# A minibinder against a poppy PRORP repeat protein

The target is the pentacotripeptide-repeat region of a PRORP domain-containing protein from Papaver somniferum.

Target sequence: MEGRGISANIGMYSILICGYCKAGKLEDARKLFNEISSKGLAPDVVTYTTMIDGFLRRKMLSAANKLIIEMEEKGCLPDARTYDTIIKGFFIAKETDKALHYLVKMREKEFVPCDSVVSLLTNELKNL

Starting binder: MPRSEFKLLARMVKKIGKVAEDIKSSKFANTRKGKRFVRVLSKKIDELYAEYGDELPEEVAKQ

Structure prediction before any mutation:
């Protein structure tokens, strides 16, 4: 780590974390995420969303829940992409009540769900 | 249906109804996606109340 010479900012962490998540290297992404606070920084919306997505894709629902709660407690406000990610992840995991909870919250913030959320909702409602 | 699963269904119907009401009163209802959303939610609410109505919360029985 010494001698990296990189002027690390939160945008750089987000890019690296996203790359590790896409490569299936969730533990490497998690290490970088934890490093953010040791550098005196706070994760931004994109960084939280990327990690939450990584957990949900691995069906690590408890870890995802903990990050969602932390994000809100730290005053990092979820945006439309964050809610889309959370809702899709819970629908895919067959956690329909949880997904609906976040759809309610998304609409309370006046965010518009993306097309894939609408499609997943439609399919999950047919199974009710 | 087991009692625990029915309580879960009731909670979900309540959330579905809340979202449907919110969309109907918003600018989102004027979009193609919003209109589809309202249609899907309203149809499912009507179906669930037709099947289970006396066991579901009344506050989401609206059309």
């Amino acid at each position: 780590m010494e001698g990296r010479g990189i002027s690390a900012n939160i945008g750089m962490y987000s890019i690296l974390i996203c790359g590790y998540c896409k490569a299936g290297k969730l533990e490497d992404a998690r290490k970088l995420f934890n490093e953010i606070s040791s550098k005196g920084l706070a994760p931004d919306v994109v960084t939280y969303t990327t990690m939450i997505d990584g957990f949900l894709r691995r069906k690590m629902l408890s870890a995802a829940n903990k990050l969602i709660i932390e994000m809100e407690e730290k005053g990092c406000l979820p945006d439309a992409r964050t809610y889309d990610t959370i809702i899709k992840g819970f629908f895919i995991a067959k956690e329909t009540d949880k997904a609906l909870h976040y759809l309610v919250k998304m609409r309370e913030k006046e965010f518009v769900p993306c097309d894939s959320v609408v499609s997943l909702l439609t399919n999950e409602l047919k199974n009710l | 249906m087991p009692r625990s699963e029915f309580k879960l269904l009731a909670r979900m119907v309540k959330k579905i109804g809340k979202v449907a009401e919110d969309i109907k009163s918003s600018k989102f209802a004027n979009t193609r996606k919003g209109k589809r959303f309202v249609r899907v939610l309203s149809k499912k609410i009507d179906e669930l109340y037709a099947e289970y109505g006396d066991e579901l919360p009344e506050e989401v029985a609206k059309q």

Every structure here is computed, and every outcome reflects a model's assessment of the predicted interface rather than a measurement.

## The binder's first helix

What does Glu5→Lys do to the starting design, where this glutamate has no steady contact with the target? The variant is predicted to bind much more weakly, and the model cannot place it with confidence. The contacts offer no explanation.

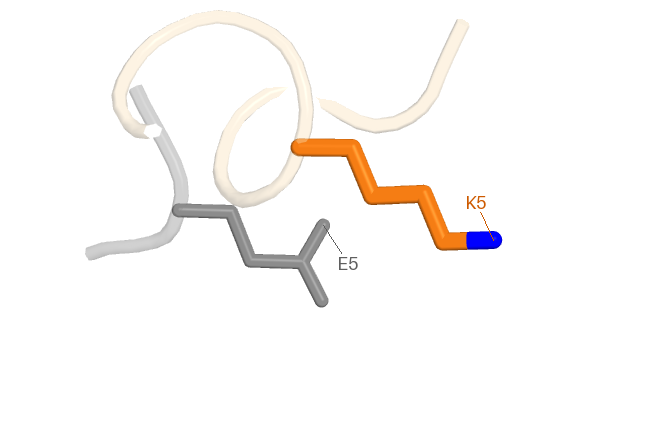
Glu5→Lys, with the old side chain gray and the new one orange; target residues, blue in the close-ups, are too distant to appear here. Each close-up shows one of several predicted models, with close polar atoms joined by dashes; the text follows the consensus of the predictions, so the two can differ.

How about Lys15→Tyr, replacing a lysine that forms a salt bridge with the target's Asp97 and lies against its Leu100, His101 and Val104? The predicted loss is large, and no reliable pose emerges. A stiff, uncharged ring probably cannot follow the path of the flexible lysine.

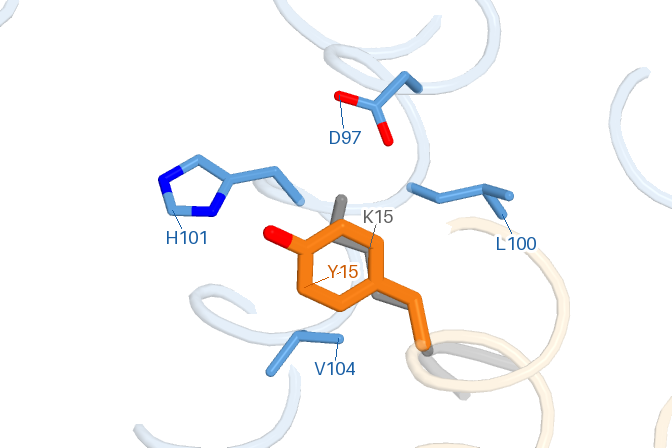
Lys15→Tyr beside the target's Asp97, Leu100, His101 and Val104.

## The binder's second helix

What happens with Arg36→Trp, Phe37→Trp and Leu41→Val together? Arg36 rests on the target's Val118, Phe37 on its Leu103, Pro113, Val118 and Leu121, and Leu41 on its Leu121. Predicted binding is far weaker, with the binder's placement uncertain. Two tryptophans may crowd the surface while valine falls short of it, but their effects cannot be separated.

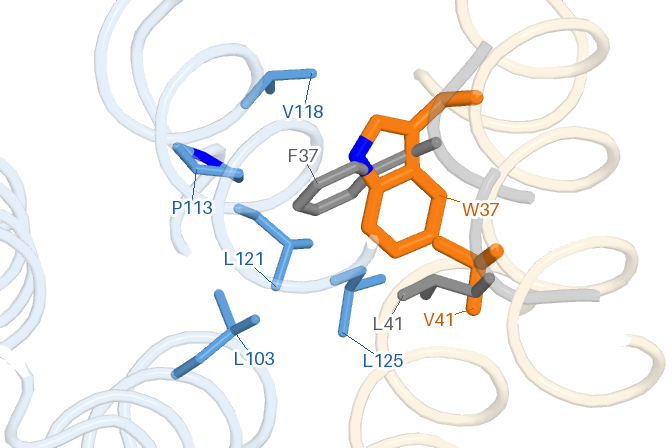
Phe37→Trp and Leu41→Val laid onto the earlier pose, near the target's Leu103, Pro113, Val118 and Leu121.

And Lys33→Arg, Arg36→His and Lys44→Arg? Lys33 hydrogen-bonds to the backbone of the target's Pro113 and pairs with its Asp115, while Arg36 rests on its Val118. Lys44 lies along the target's Leu125 and hydrogen-bonds to the backbone there and at Leu128. This variant comes out far ahead in the prediction, and all three edits carry forward into a new running best.

Arg33 now hydrogen-bonds to the backbone of the target's Val112 and lies against that residue and Cys114. His36 touches the target's Asp115 and Val118, and Arg44 covers its Thr122 and Leu125, keeping the backbone bond to Leu125.

The whole binder shifts, too. Its Leu8 moves onto the target's Thr96, its Met12 gains the target's Glu124 and Leu125, and its Leu8, Met12 and Lys15 all let go of the target's Asp97. The new seating may matter as much as the new side chains, and no single edit can take the credit.

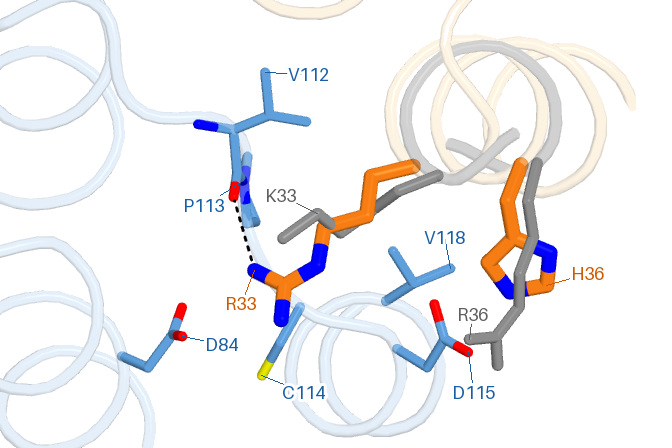
Lys33→Arg and Arg36→His, with the old binder laid onto the new pose, by the target's Val112, Cys114, Asp115 and Val118.

## Across the face of both helices

What follows from Leu8→Ala in this running best, where the leucine sits on the target's Thr96? A large predicted loss follows, and the model settles on no convincing complex. Alanine is probably too short to maintain the contact.

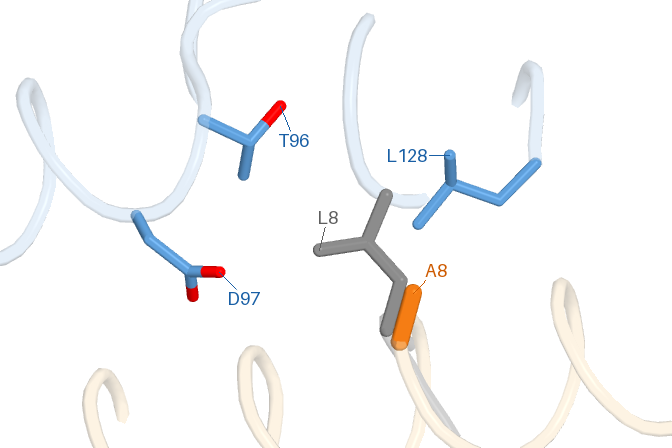
Leu8→Ala laid onto the earlier pose, near the target's Thr96, Asp97 and Leu128.

Ile23 leans on the target's Arg107, so how does Ile23→Glu fare? It falls far behind in the prediction, without a dependable pose. An acid beside an arginine looks attractive, but an arginine also has a hydrocarbon stem. Isoleucine likely suits that stem better than a charged group that must shed water to approach it.

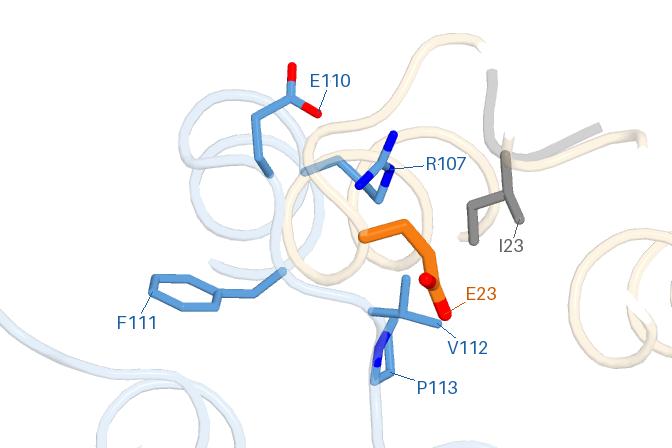
Ile23→Glu laid onto the earlier pose, near the target's Arg107, Glu110 and Val112.

What do Arg32→Lys, Phe37→Trp and Leu41→Met do as a set? Arg32 forms a salt bridge with the target's Asp115, Phe37 covers its Pro113, Val118 and Leu121, and Leu41 meets its Leu121 and Thr122. Predicted binding is much weaker.

Trp37 adds the target's Leu103 and Met41 adds its Val118, but Lys32 holds no steady contact, and the binder's Ile16 loses the target's Leu100. The missing salt bridge or an oversized ring could be responsible. Touching more residues does not guarantee a better fit.

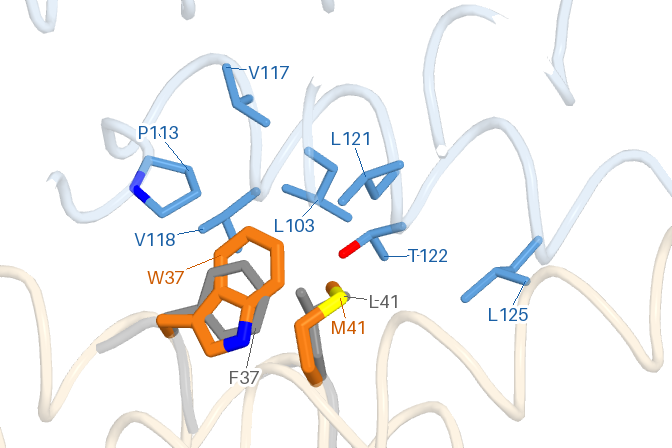
Phe37→Trp and Leu41→Met among the target's Leu103, Pro113, Val118, Leu121 and Thr122.

What about Arg11→Phe, Ile16→Leu and Arg44→Met? Arg11 pairs with the target's Asp97, Ile16 nestles against its Leu100, Leu121 and Leu125, and Arg44 spans its Thr122 and Leu125 with a backbone bond to the latter. The variant is predicted to bind far more weakly and cannot be positioned reliably. Neither phenylalanine nor methionine can supply an arginine's polar bonds, which is a plausible cause, though the reshaped side chain at 16 may contribute.

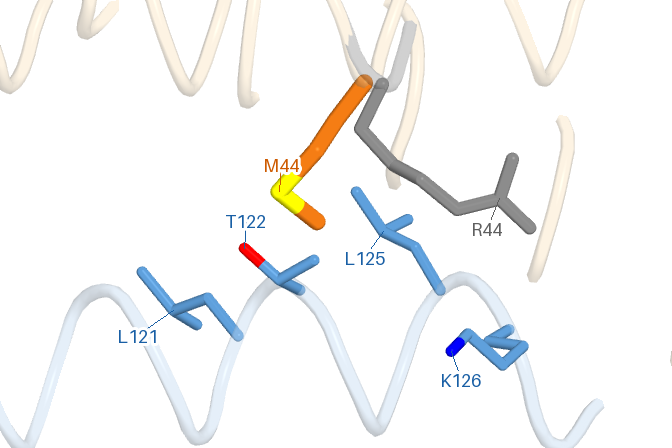
Arg44→Met laid onto the earlier pose, beside the target's Leu121, Thr122, Leu125 and Lys126.

## Around the target's Leu125 and Leu128

Does Met1→Glu matter, when this methionine at the binder's tip touches only the target's Leu128? It brings a large predicted loss. Glu1 finds no steady partner, and the pose shifts.

The binder's Lys15 regains the target's Asp97, its Val40 reaches the target's Thr122, and its Arg44 bonds to the backbone of the target's Leu128. Meanwhile the binder's Leu8 leaves the target's Thr96, and its Met12 leaves the target's Glu124 and Leu125. This partly reverses the earlier shift, which suggests that the packing around the binder's Met12 is worth more than the recovered polar bonds.

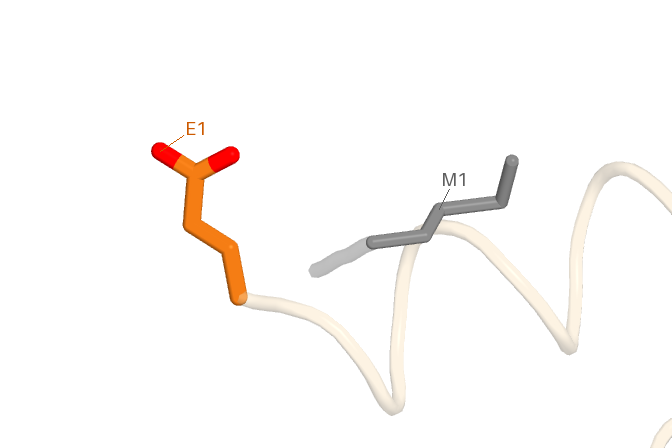
Met1→Glu, with the old binder laid onto the new pose and no target residue near enough to draw.

What does Met12→Ser do to a side chain that reaches the target's Thr96, Leu100, Glu124, Leu125 and Leu128? Predicted binding drops sharply, and the pose becomes uncertain. A small polar serine would presumably leave this largely oily hollow unfilled.

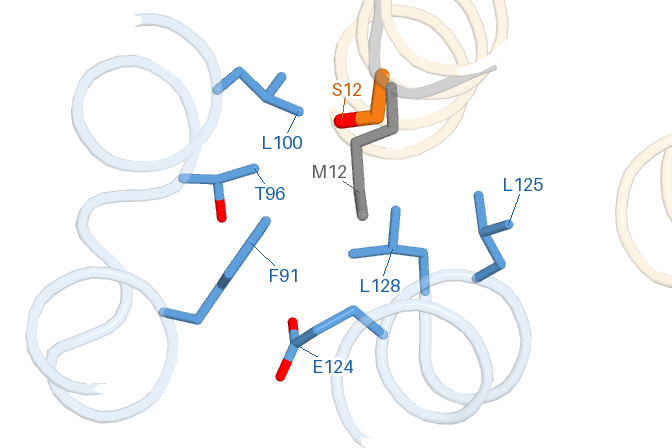
Met12→Ser laid onto the earlier pose, amid the target's Thr96, Leu100, Glu124, Leu125 and Leu128.

And Met12→Asp, in place of that same widely connected methionine? It too lands far behind in the prediction, with no trustworthy placement. Aspartate is also short, and would put a negative charge among the target's leucines and near its Glu124. Both results point to a need for nonpolar bulk.

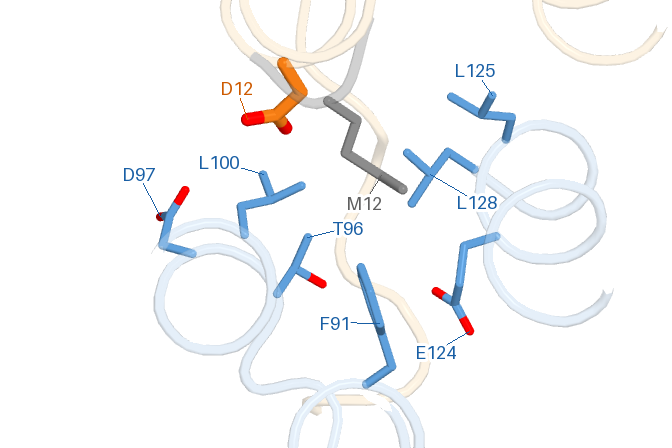
Met12→Asp laid onto the earlier pose, near the target's Asp97, Leu100, Glu124 and Leu125.

How does Arg44→Tyr fare, given that the arginine lies across the target's Thr122 and Leu125 and bonds to the Leu125 backbone? The predicted loss is large, and the model finds no clear way to seat the binder. Lysine and arginine both reach that backbone with a flexible, positively charged side chain, which a rigid tyrosine probably cannot imitate.

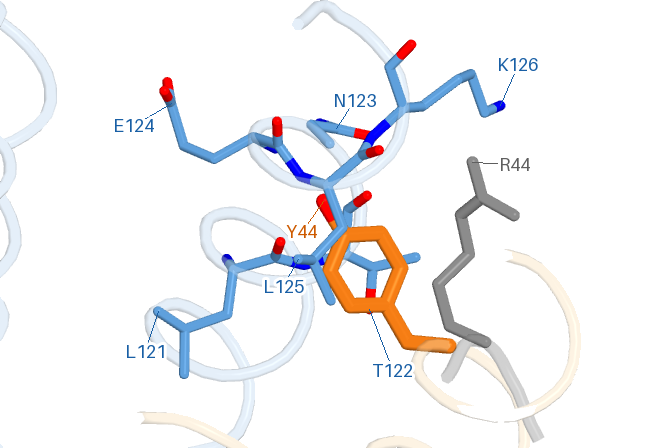
Arg44→Tyr laid onto the earlier pose, by the target's Thr122, Leu125 and Lys126.

What comes of combining Leu9→Tyr, Arg32→Tyr and Val40→Leu? Leu9 touches the target's Leu125 and Leu128, Arg32 pairs with its Asp115, and Val40 sits on its Val118. The variant is predicted to bind much more weakly, and its position is unresolved. It enlarges two nonpolar contacts and removes a salt bridge, so crowding, lost charge or both could be at work.

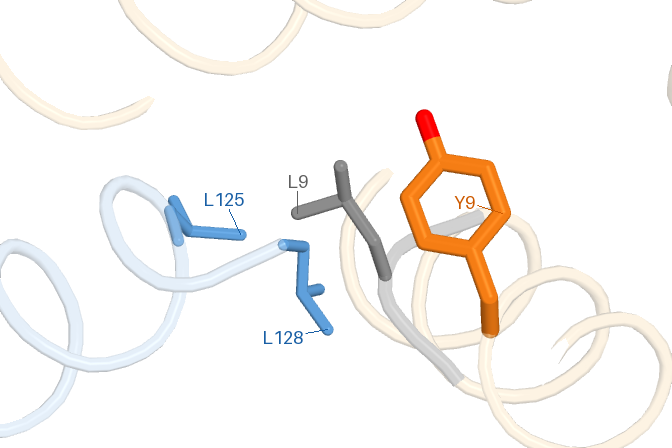
Leu9→Tyr next to the target's Leu125 and Leu128.

## Along the first helix

What does Glu5→Lys do in the running best, where the glutamate only grazes the target's Leu128? Here predicted binding is stronger, and the edit carries forward into a new running best.

Lys5 likewise just brushes the target's Leu128. Elsewhere, the binder's Lys15 gains the target's Val104 and its Ile16 loses the target's Leu100, changes that do not readily explain the result. The same edit gives a large predicted loss in the starting design, so its effect appears to depend on the rest of the binder.

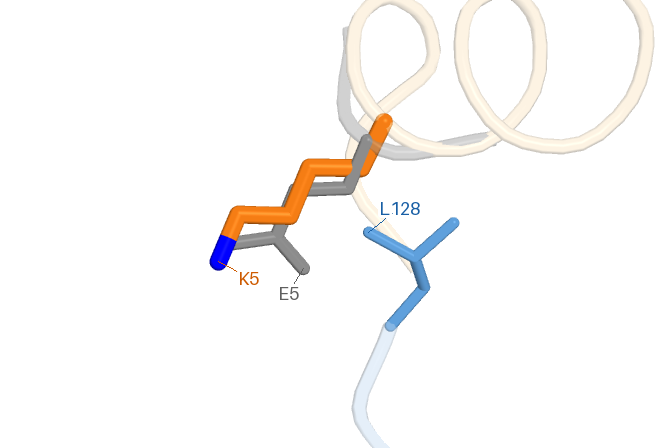
Glu5→Lys near the target's Leu128.

With Lys5 in place, what does Leu8→Lys do where the leucine rests on the target's Thr96? Predicted binding is far weaker, and no firm pose is found. Lysine has the length that alanine lacks, and the target's Asp97 is nearby, yet neither replacement stands in for leucine. The site seems to prefer a sizeable, uncharged side chain.

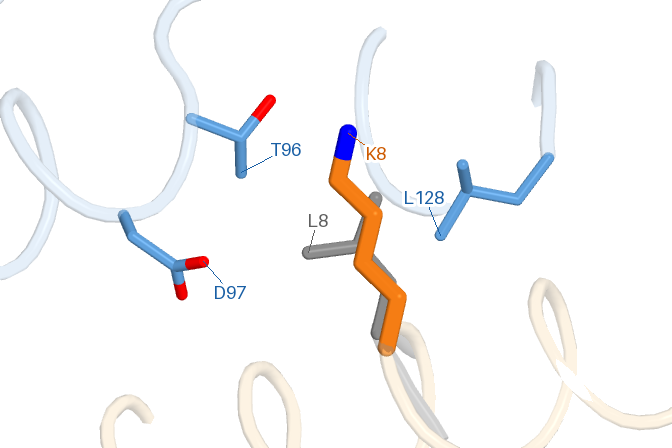
Leu8→Lys laid onto the earlier pose, near the target's Thr96, Asp97 and Leu128.

What happens with Asp22→Tyr, where the aspartate forms a salt bridge with the target's Arg107? The variant trails far behind in the prediction, with its placement in doubt. Tyrosine can stack against an arginine, but here that apparently does not make up for the lost charge pair.

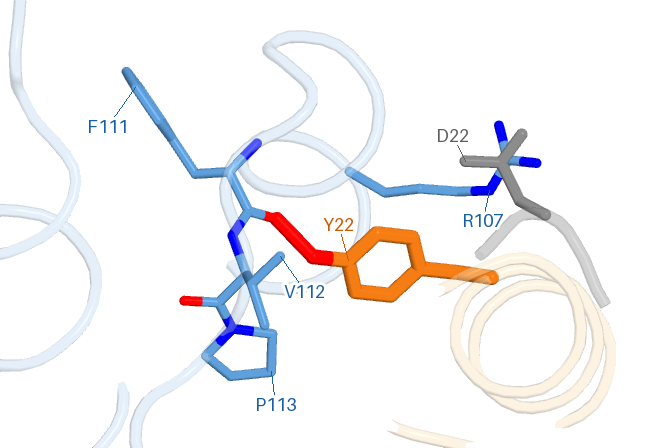
Asp22→Tyr beside the target's Arg107, Phe111, Val112 and Pro113.

## What this target wants

The best design overall carries Glu5→Lys, Lys33→Arg, Arg36→His and Lys44→Arg. It has a confidently modelled interface and is predicted to bind much more tightly than the starting design.

Final binder: MPRSKFKLLARMVKKIGKVAEDIKSSKFANTRRGKHFVRVLSKRIDELYAEYGDELPEEVAKQ

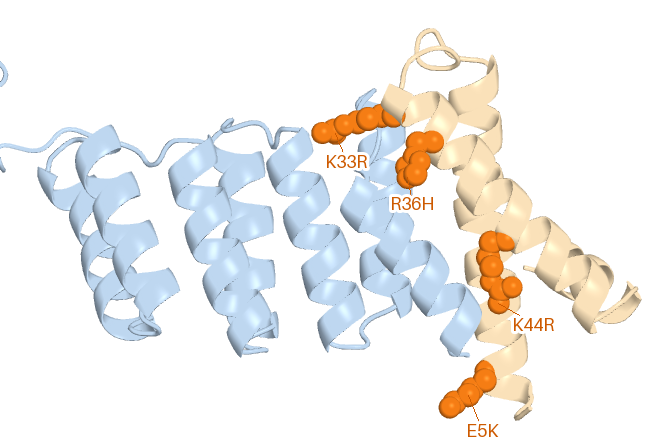
The final complex, with the target pale blue, the binder pale orange and the side chains that differ from the start as orange spheres.

The predictions favor two helices with nonpolar side chains covering the target's Leu100, Val118, Leu121 and Leu125. The binder's Met12 is central, reaching the target's Phe91, Thr96, Leu100, Glu124 and Leu125. Single edits also support keeping the binder's Met1, Leu8 and Ile23 nonpolar. Its Leu9, Ile16, Phe37, Val40 and Leu41 extend the patch, though they are edited only in combinations.

Around that patch, the predictions favor an acid at binder position 22 facing the target's Arg107, and a long basic residue at 44 reaching the backbone of the target's Leu125. The binder's Arg11 and Arg32 pair with the target's Asp97 and Asp115, although neither is tested alone. Arg33, His36 and Arg44 are favored in the binder as a set, and Lys5 only in their company.

The predictions argue against shrinking or charging the nonpolar contacts, even when an opposite charge lies nearby on the target. They also discourage new large aromatic rings, since every variant that introduces phenylalanine, tyrosine or tryptophan comes out far behind.